Designing a minibinder against an EspG family protein

The starting design is a helical minibinder of 74 residues, set against an ESAT-6 protein secretion system EspG family protein from Pseudonocardiaceae. Its fourth helix lies across the target's strands, its third meets strand and loop residues alongside, and its first rests partly on a target helix. All structures and binding effects described here are computed, and none has been measured.

Target sequence: MTVFSFALSYAAADMLWEDLKLGSRPYPFDFPYLGQTFDERRGIRNAVYNDLESRGLARRGRVAAEVEEALNLLVRFDYSLNAIASLDPKNVERQLLARAGAKGELAVLAVLDDRQLKIDTMRSSALLRAVVDLIPQSRPGPGQSLTVPMPSAAPPPAPRRDDDFGGSMFTSAMAPRSAATSQIRALEATFERPRLRAGQFGVTVRGRHGREQRAPQVAWFDNDQGRYMSQTRQGQDGQKWLTHAPADNARIAAQLAQELNGLLN

Starting binder: MSPKEAIRKFIKELSDGFSFLDKLLAFEEFSEETEGMQPPDVIKAMRKHIEKRVPEEDVDDLYMYFVFLYFLSQ

A model of the two together, with the target as the first chain:
Amino acid sequence: MTVFSFALSYAAADMLWEDLKLGSRPYPFDFPYLGQTFDERRGIRNAVYNDLESRGLARRGRVAAEVEEALNLLVRFDYSLNAIASLDPKNVERQLLARAGAKGELAVLAVLDDRQLKIDTMRSSALLRAVVDLIPQSRPGPGQSLTVPMPSAAPPPAPRRDDDFGGSMFTSAMAPRSAATSQIRALEATFERPRLRAGQFGVTVRGRHGREQRAPQVAWFDNDQGRYMSQTRQGQDGQKWLTHAPADNARIAAQLAQELNGLLN
Amino acid sequence: MSPKEAIRKFIKELSDGFSFLDKLLAFEEFSEETEGMQPPDVIKAMRKHIEKRVPEEDVDDLYMYFVFLYFLSQ
Repeated sequence: MTVFSFALSYAAADMLWEDLKLGSRPYPFDFPYLGQTFDERRGIRNAVYNDLESRGLARRGRVAAEVEEALNLLVRFDYSLNAIASLDPKNVERQLLARAGAKGELAVLAVLDDRQLKIDTMRSSALLRAVVDLIPQSRPGPGQSLTVPMPSAAPPPAPRRDDDFGGSMFTSAMAPRSAATSQIRALEATFERPRLRAGQFGVTVRGRHGREQRAPQVAWFDNDQGRYMSQTRQGQDGQKWLTHAPADNARIAAQLAQELNGLLN
Repeated sequence: MSPKEAIRKFIKELSDGFSFLDKLLAFEEFSEETEGMQPPDVIKAMRKHIEKRVPEEDVDDLYMYFVFLYFLSQ
């Protein structure tokens, strides 16, 4: 399989999404629709294709087959990944925005930086780690993995919710005082230091007839001691659970692989 | 709000099902400004609304805290 890389201005992305009939902007990208009139849009399209041709990405008004194939994988896939991160608390514009798609043994990773969409093709087996490694390498933070029950917001007819509205329920969120209190204190300790950056990774599987299923997002943050990841998940009985763990990049990739395998099977 | 207070509120919100985040997202001005936005844009809008509610020295960390909570709730 040949590795292929290219970049599109947001004007090129706008025009090619229309011309290749790729549908809606692929989450999480929101590159603008350019040109307020038909004539303005035609002028922008001409400039886009002239640039693409000068770079060998189009010929005689048609995009190269490799470009079309890569862009199609972002919207027509067996599974996709996405990443969003806020990288600087003082500059809300500094974000990581990424989308990936895989079908068979071919995969594509797209990253929107500054004002261009950077696109790389690769083997499907490399995709999960490539997506996770878009965020900086980090050691896991101190502490141990925790799984705690979350109370519900409303009183349930069965013991699947327990919060300010809770009835007589003594749920796992209100589990034996010493064990639950110890886990909550351990959880609190991981949040004591200022967070420097935060983000998420998402996994989507597309089944027969285009139906999508999504895994719970893997949320993460860094502090000055390392990285943690978290997910919420609802069990079969309706009880919500929080998992929260120290994590490096390899551990996050393993979690995403687990989520992907769960959805595919 | 201090970082310790934010952490205790996060733990309380786990117990209460993210009610503070829900109230922030339901705040009329924020809700109107972010209506129809995708998560990257919602996150960009959060900082200035946090600035209205907390002392300047707490804004950076609370912004990242609420970004994390927002993703965790999605």

Mutations are always in the binder, and each mutant is compared with the parent, the best design up to that point.

1. What happens with glutamine in place of Asp61 and phenylalanine in place of Leu72? On the fourth helix, Asp61 forms a salt bridge with target Arg195, while Leu72 sits among target Ala219, Ser230, Gln231, Thr232 and Leu242. Predicted affinity falls sharply. The binder shifts, Gln61 loses the salt bridge, and Phe72 loses a backbone hydrogen bond to Thr232. Lost charge, an oversized ring or both may be responsible.

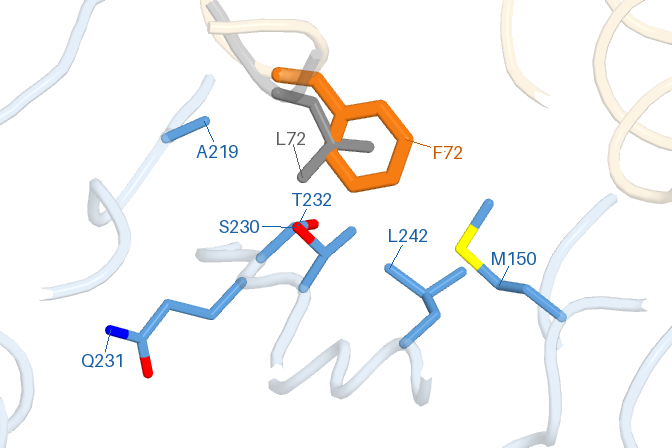
Phenylalanine in place of Leu72 near target Ala219, Ser230, Thr232 and Leu242, with the old side chain gray, the new one orange and target residues blue. Throughout, dashed lines are the polar contacts of just the one model drawn; a bond that most other predictions lack is treated as absent in the text.

2. How does tyrosine in place of Pro40 fare alongside serine in place of Phe71? Both original residues touch target Ile84; Pro40, on the third helix, also meets Leu97, and Phe71 covers Gly199 and Gln200. The mutant is far less likely to bind, by the model. Neither replacement reaches Ile84, and backbone hydrogen bonds to target Gln95 and Gln217 disappear. Serine is probably too small to cover the ring's patch, though tyrosine may share the blame.

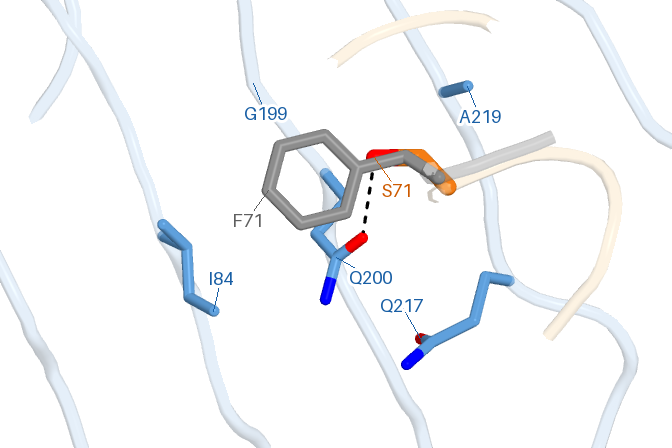
Serine in place of Phe71, with target Ile84, Gly199, Gln200, Gln217 and Ala219.

3. What about valine in place of Ile7 and alanine in place of Asp61? Ile7, on the first helix, rests against target Phe191, and Asp61 touches target Pro194 as well as Arg195. The pair is predicted to impair binding. Val7 finds no lasting contact, and Ala61 keeps only a backbone hydrogen bond to Arg195. Losing the charge pair is a plausible cause, but both positions give something up.

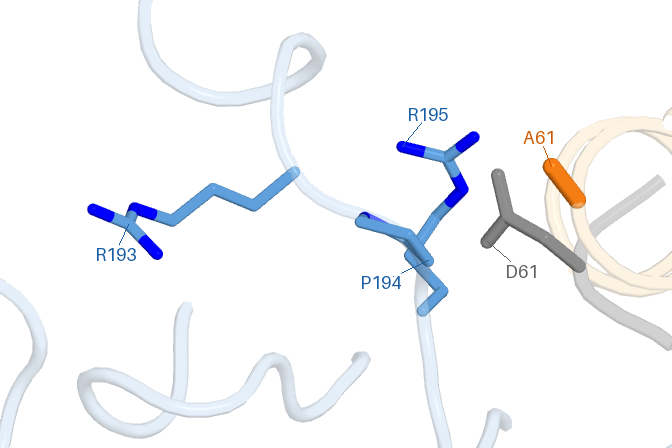
Alanine in place of Asp61, beside target Arg193, Pro194 and Arg195.

4. Suppose the binder has tyrosine in place of Val67 and leucine in place of Phe68? Val67 touches target Ala198, and Phe68 nestles among target Phe191, Ala219, Trp220, Phe221 and Ser230. This mutant underperforms badly in silico. Tyr67 adds hydrogen bonds to target Ser86 and Gln95, but Leu68 reaches only the two phenylalanines. The new bonds apparently cannot offset an underfilled aromatic pocket, or the bulky tyrosine itself displaces the helix.

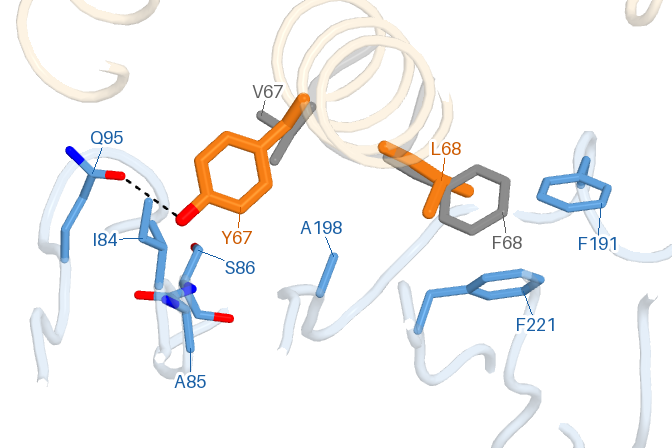
Leucine in place of Phe68 and tyrosine in place of Val67, with target Ser86, Gln95, Phe191, Ala198 and Phe221.

5. What follows from methionine in place of Lys44 and tyrosine in place of Met64? Lys44 forms a salt bridge with target Glu93, and Met64 lies between the target's Ser86 to Pro89 and Arg195 to Arg197 stretches. Predicted affinity is about the same. Met44 touches Glu93 without a charge pair, while Tyr64 keeps most of methionine's neighbors and adds Ala198. The bridge may be dispensable, or new packing may compensate.

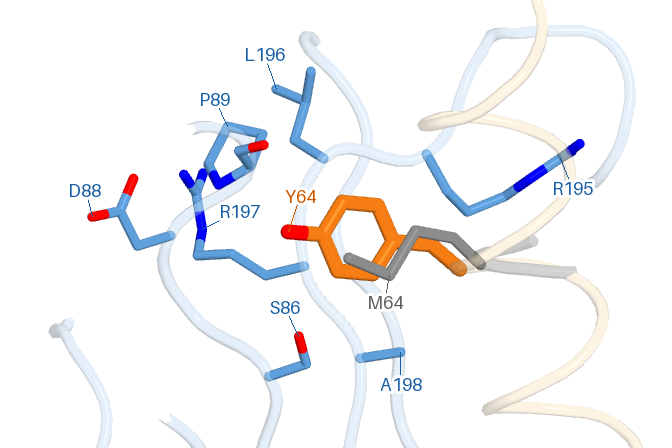
Tyrosine in place of Met64, among target Ser86, Pro89, Arg195, Arg197 and Ala198.

6. What comes of phenylalanine in place of Arg47 and glutamate in place of Asp61? Arg47, on the third helix, hydrogen-bonds to the backbone of target Pro89; Asp61 engages both the backbone and the charge of target Arg195. Predicted affinity is much lower. Glu61 keeps the salt bridge, but both hydrogen bonds vanish as the binder shifts. Charge alone seems insufficient: aspartate's shorter reach, arginine's hydrogen bond or both may matter.

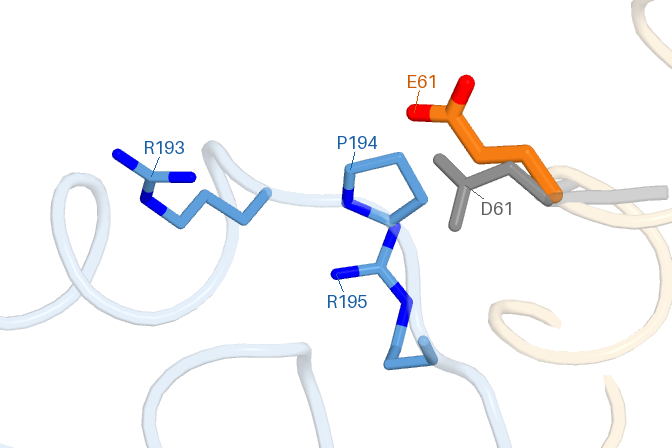
Glutamate in place of Asp61, next to target Arg193, Pro194 and Arg195.

7. How does the binder respond to isoleucine in place of Leu14 and arginine in place of Lys44? Leu14, on the first helix, meets target Met150 and Leu242, and Lys44 lies along target Val92, Glu93 and Gln95. Predicted binding hardly changes. Ile14 only grazes target Ile184 and Leu187, while Arg44 forms salt bridges with both Asp30 and Glu93. The extra bridge may count for little or merely balance the lost packing.

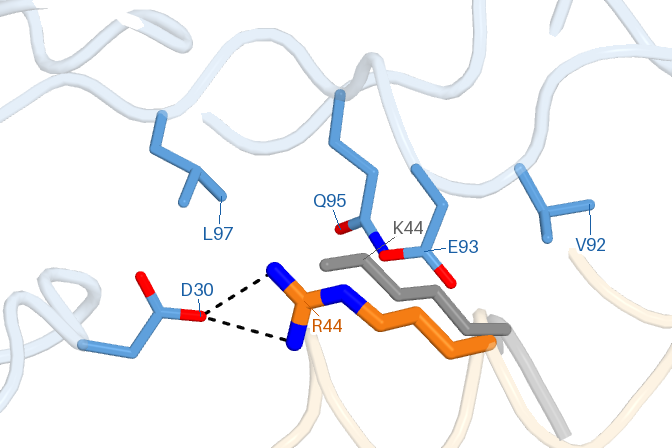
Arginine in place of Lys44, with target Asp30, Val92, Glu93 and Gln95.

8. What is the effect of valine in place of Pro40 and glutamate in place of Leu72? Pro40 contacts target Ile84, Gln95 and Leu97, while Leu72 reaches target Leu242 beside Thr232. These mutations are predicted to impair binding severely. Val40 retains only Leu97, and Glu72 hydrogen-bonds to Thr232 but leaves Leu242. Placing a charge in a partly nonpolar site is probably costly.

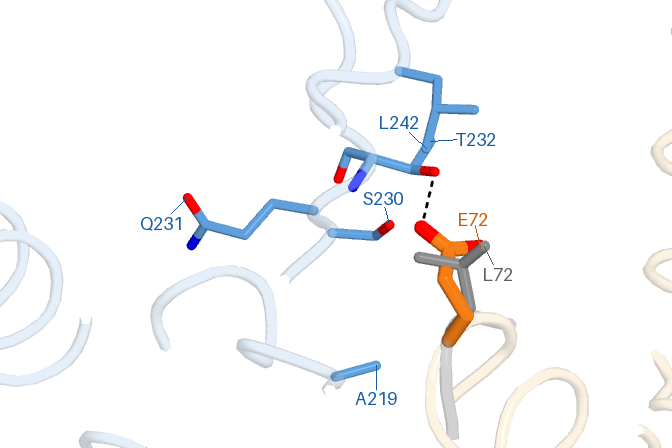
Glutamate in place of Leu72, with target Ala219, Ser230, Thr232 and Leu242.

9. And valine in place of Ile7 together with valine in place of Pro40? The parent's residues lean on target Phe191 and on target Ile84 and Leu97, respectively. The mutant performs much like the parent in silico. Val7 holds Phe191, and Val40 touches Leu97 and target Asp30. Since Val40 is tolerated here, Glu72 becomes the likelier cause of the previous loss.

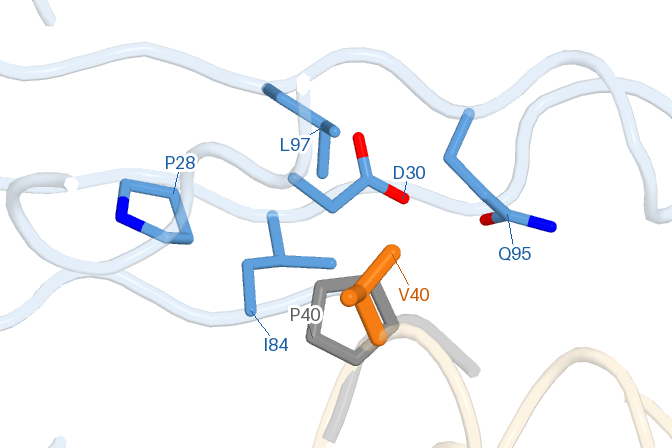
Valine in place of Pro40, near target Asp30, Ile84, Gln95 and Leu97.

10. What results from glutamate in place of Phe18 and leucine in place of Asp61? Phe18, on the first helix, has no stable target contact, whereas Asp61 pairs with target Arg195. Predicted affinity drops steeply. Glu18 just brushes target Pro151, and Leu61 keeps Pro194 but loses both links to Arg195. That loss is the more visible explanation, although Glu18 could also unsettle the binder.

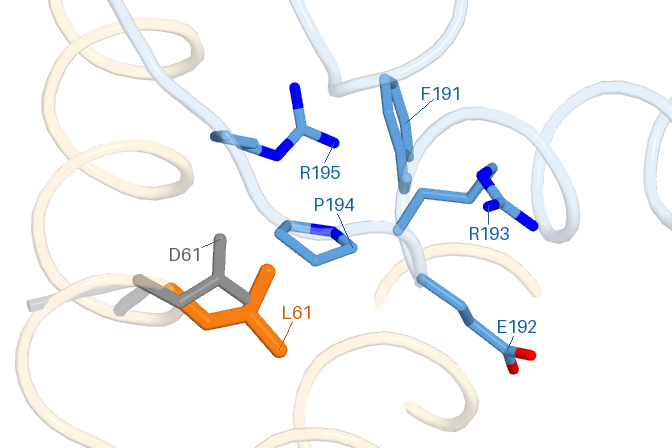
Leucine in place of Asp61, with target Glu192, Pro194 and Arg195.

11. How do valine in place of Ile7 and leucine in place of Tyr65 work together? Ile7 touches target Phe191, and Tyr65, on the fourth helix, lies against target Arg195. Predicted affinity rises, and this mutant becomes the parent. Val7 keeps its contact, while Leu65 touches Phe191 as well as Arg195. Added nonpolar packing by leucine is a plausible reason, as earlier Val7 mutants brought no gain, but neither mutation is tested alone.

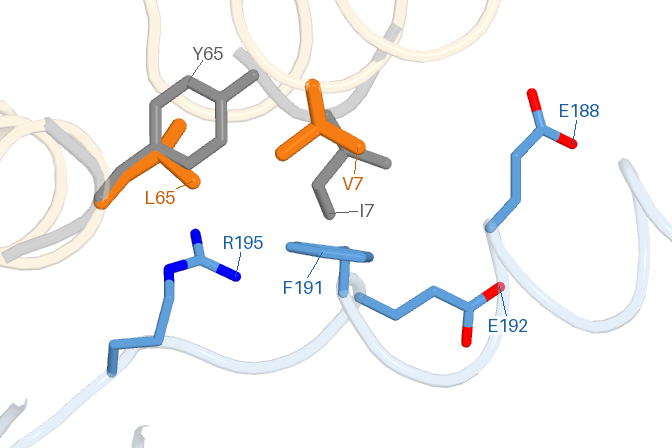
Leucine in place of Tyr65 and valine in place of Ile7, with target Glu188, Phe191, Glu192 and Arg195.

12. What happens with valine in place of Leu14 and isoleucine in place of Met64? In this parent, Leu14 touches target Met150 and Pro151, and Met64 still spans target Ser86 to Pro89 and Arg195 to Arg197. By the model, binding is about as likely as before. Val14 moves to target Leu242, and Ile64 trades Ser86 and Asp88 for Ala198. Both sites seem to accept several hydrophobic shapes.

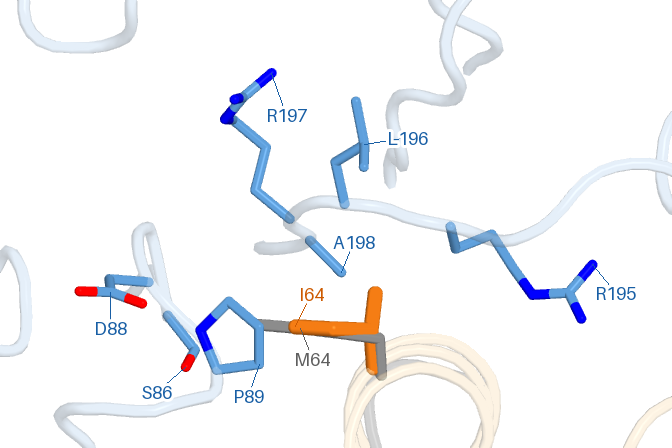
Isoleucine in place of Met64, among target Ser86, Pro89, Arg195, Arg197 and Ala198.

13. What about aspartate in place of Ser19 and glutamine in place of Tyr63? Ser19, on the first helix, makes no regular target contact; Tyr63, on the fourth, hydrogen-bonds to target Ser86 and touches Pro89 and Val92. Predicted affinity holds roughly level. Asp19 stays clear of the target, and Gln63 keeps only Val92, suggesting that tyrosine's hydrogen bond contributes little.

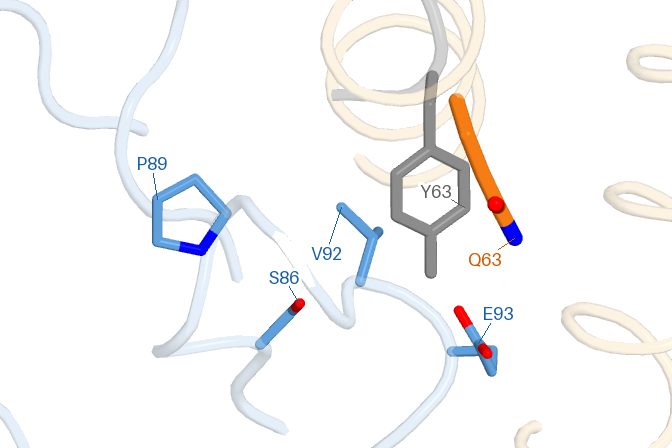
Glutamine in place of Tyr63, near target Ser86, Pro89 and Val92.

14. How does histidine in place of Asp61 combine with asparagine in place of Phe68? Asp61 holds target Arg195, and Phe68 fills the pocket by target Trp220 and Phe221. The mutant falls far below the parent in silico. His61 only skims target Glu192 and Pro194, Asn68 touches just Arg195 and Phe221, and the first helix loses contacts. Removing a charge pair and an aromatic ring together probably loosens the fit.

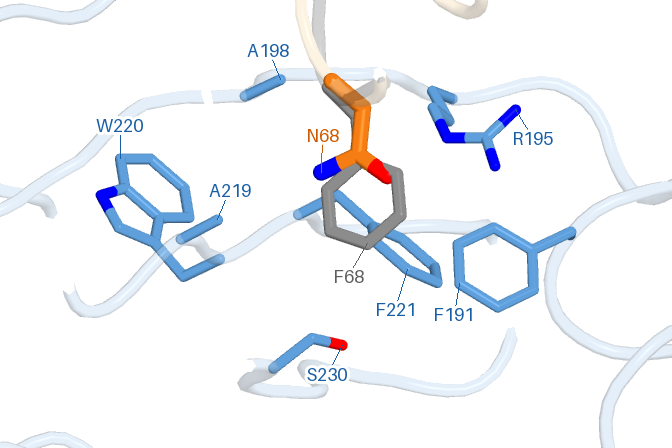
Asparagine in place of Phe68, with target Arg195, Ala219, Trp220 and Phe221.

15. What follows from aspartate in place of Val7 and valine in place of Phe68? Both original residues touch target Phe191, and Phe68 also reaches Ala219 through Phe221. Predicted affinity is lower. Asp7 has no lasting partner, Val68 keeps only Phe191 and Phe221, and binder Ile11 leaves the target helix. A poorly filled pocket again fits the result, though the new charge may contribute.

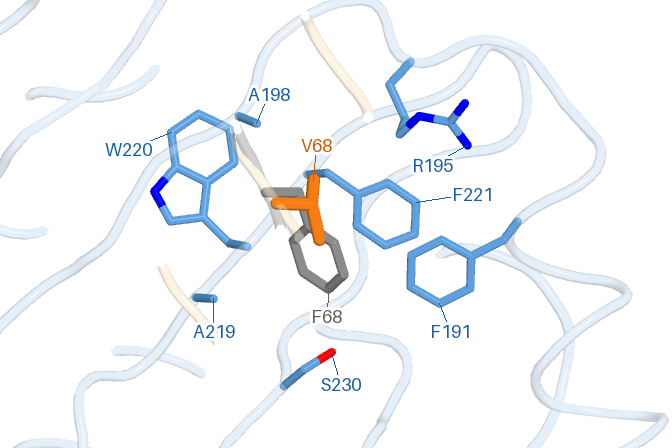
Valine in place of Phe68, with target Phe191, Ala219, Trp220 and Phe221.

16. What comes of arginine in place of Glu13 and asparagine in place of Ser19? On the first helix, Glu13 only brushes target Pro151, and Ser19 has no steady partner. The pair is predicted to improve binding and is carried forward. Arg13 forms salt bridges with target Glu188 and Glu192 and lies against Phe191, while Asn19 grazes target Ser152. The binder repositions: Val7 leaves Phe191, Pro3 meets target Phe170, and Phe10 gains target Val148 and His244. Matching the acidic helix with a positive charge is the likely reason, though Asn19 cannot be excluded.

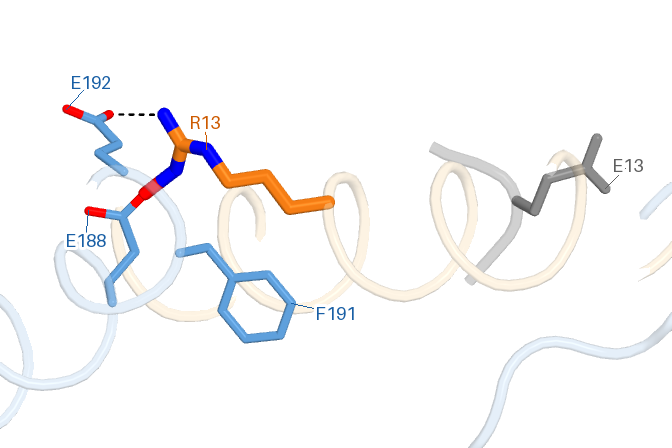
Arginine in place of Glu13, with the old binder laid onto the new pose, beside target Glu188, Phe191 and Glu192.

This mutant is the best design overall. It carries Val7, Arg13, Asn19 and Leu65, its modelled interface is confident, and its predicted affinity is far higher than the starting design's.

Final binder: MSPKEAVRKFIKRLSDGFNFLDKLLAFEEFSEETEGMQPPDVIKAMRKHIEKRVPEEDVDDLYMLFVFLYFLSQ

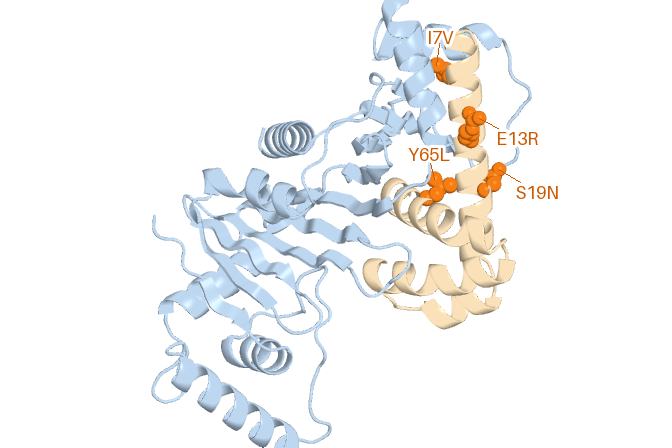
The whole final complex, with the target pale blue, the binder pale orange and side chains that differ from the start as orange spheres.

What, then, does this target want from a binder? With mutations made in pairs, individual roles remain inferences. The predictions favor a fourth helix with short, acidic Asp61 against target Arg195, aromatic Phe68 by target Trp220 and Phe221, Phe71 over target Ile84 and Gly199, and aliphatic Leu72 near target Leu242. They also favor Leu65 beside Arg195, positive Arg13 facing target Glu188 and Glu192, and a hydrophobic face along the first helix. Arg47 is worth keeping for its hydrogen bond to the target backbone, while binder positions 14, 44, 63 and 64 appear more forgiving. The models argue against replacing Asp61, shrinking the rings at 68 and 71, or putting a ring or a negative charge at 72, even when the mutant offers new hydrogen bonds.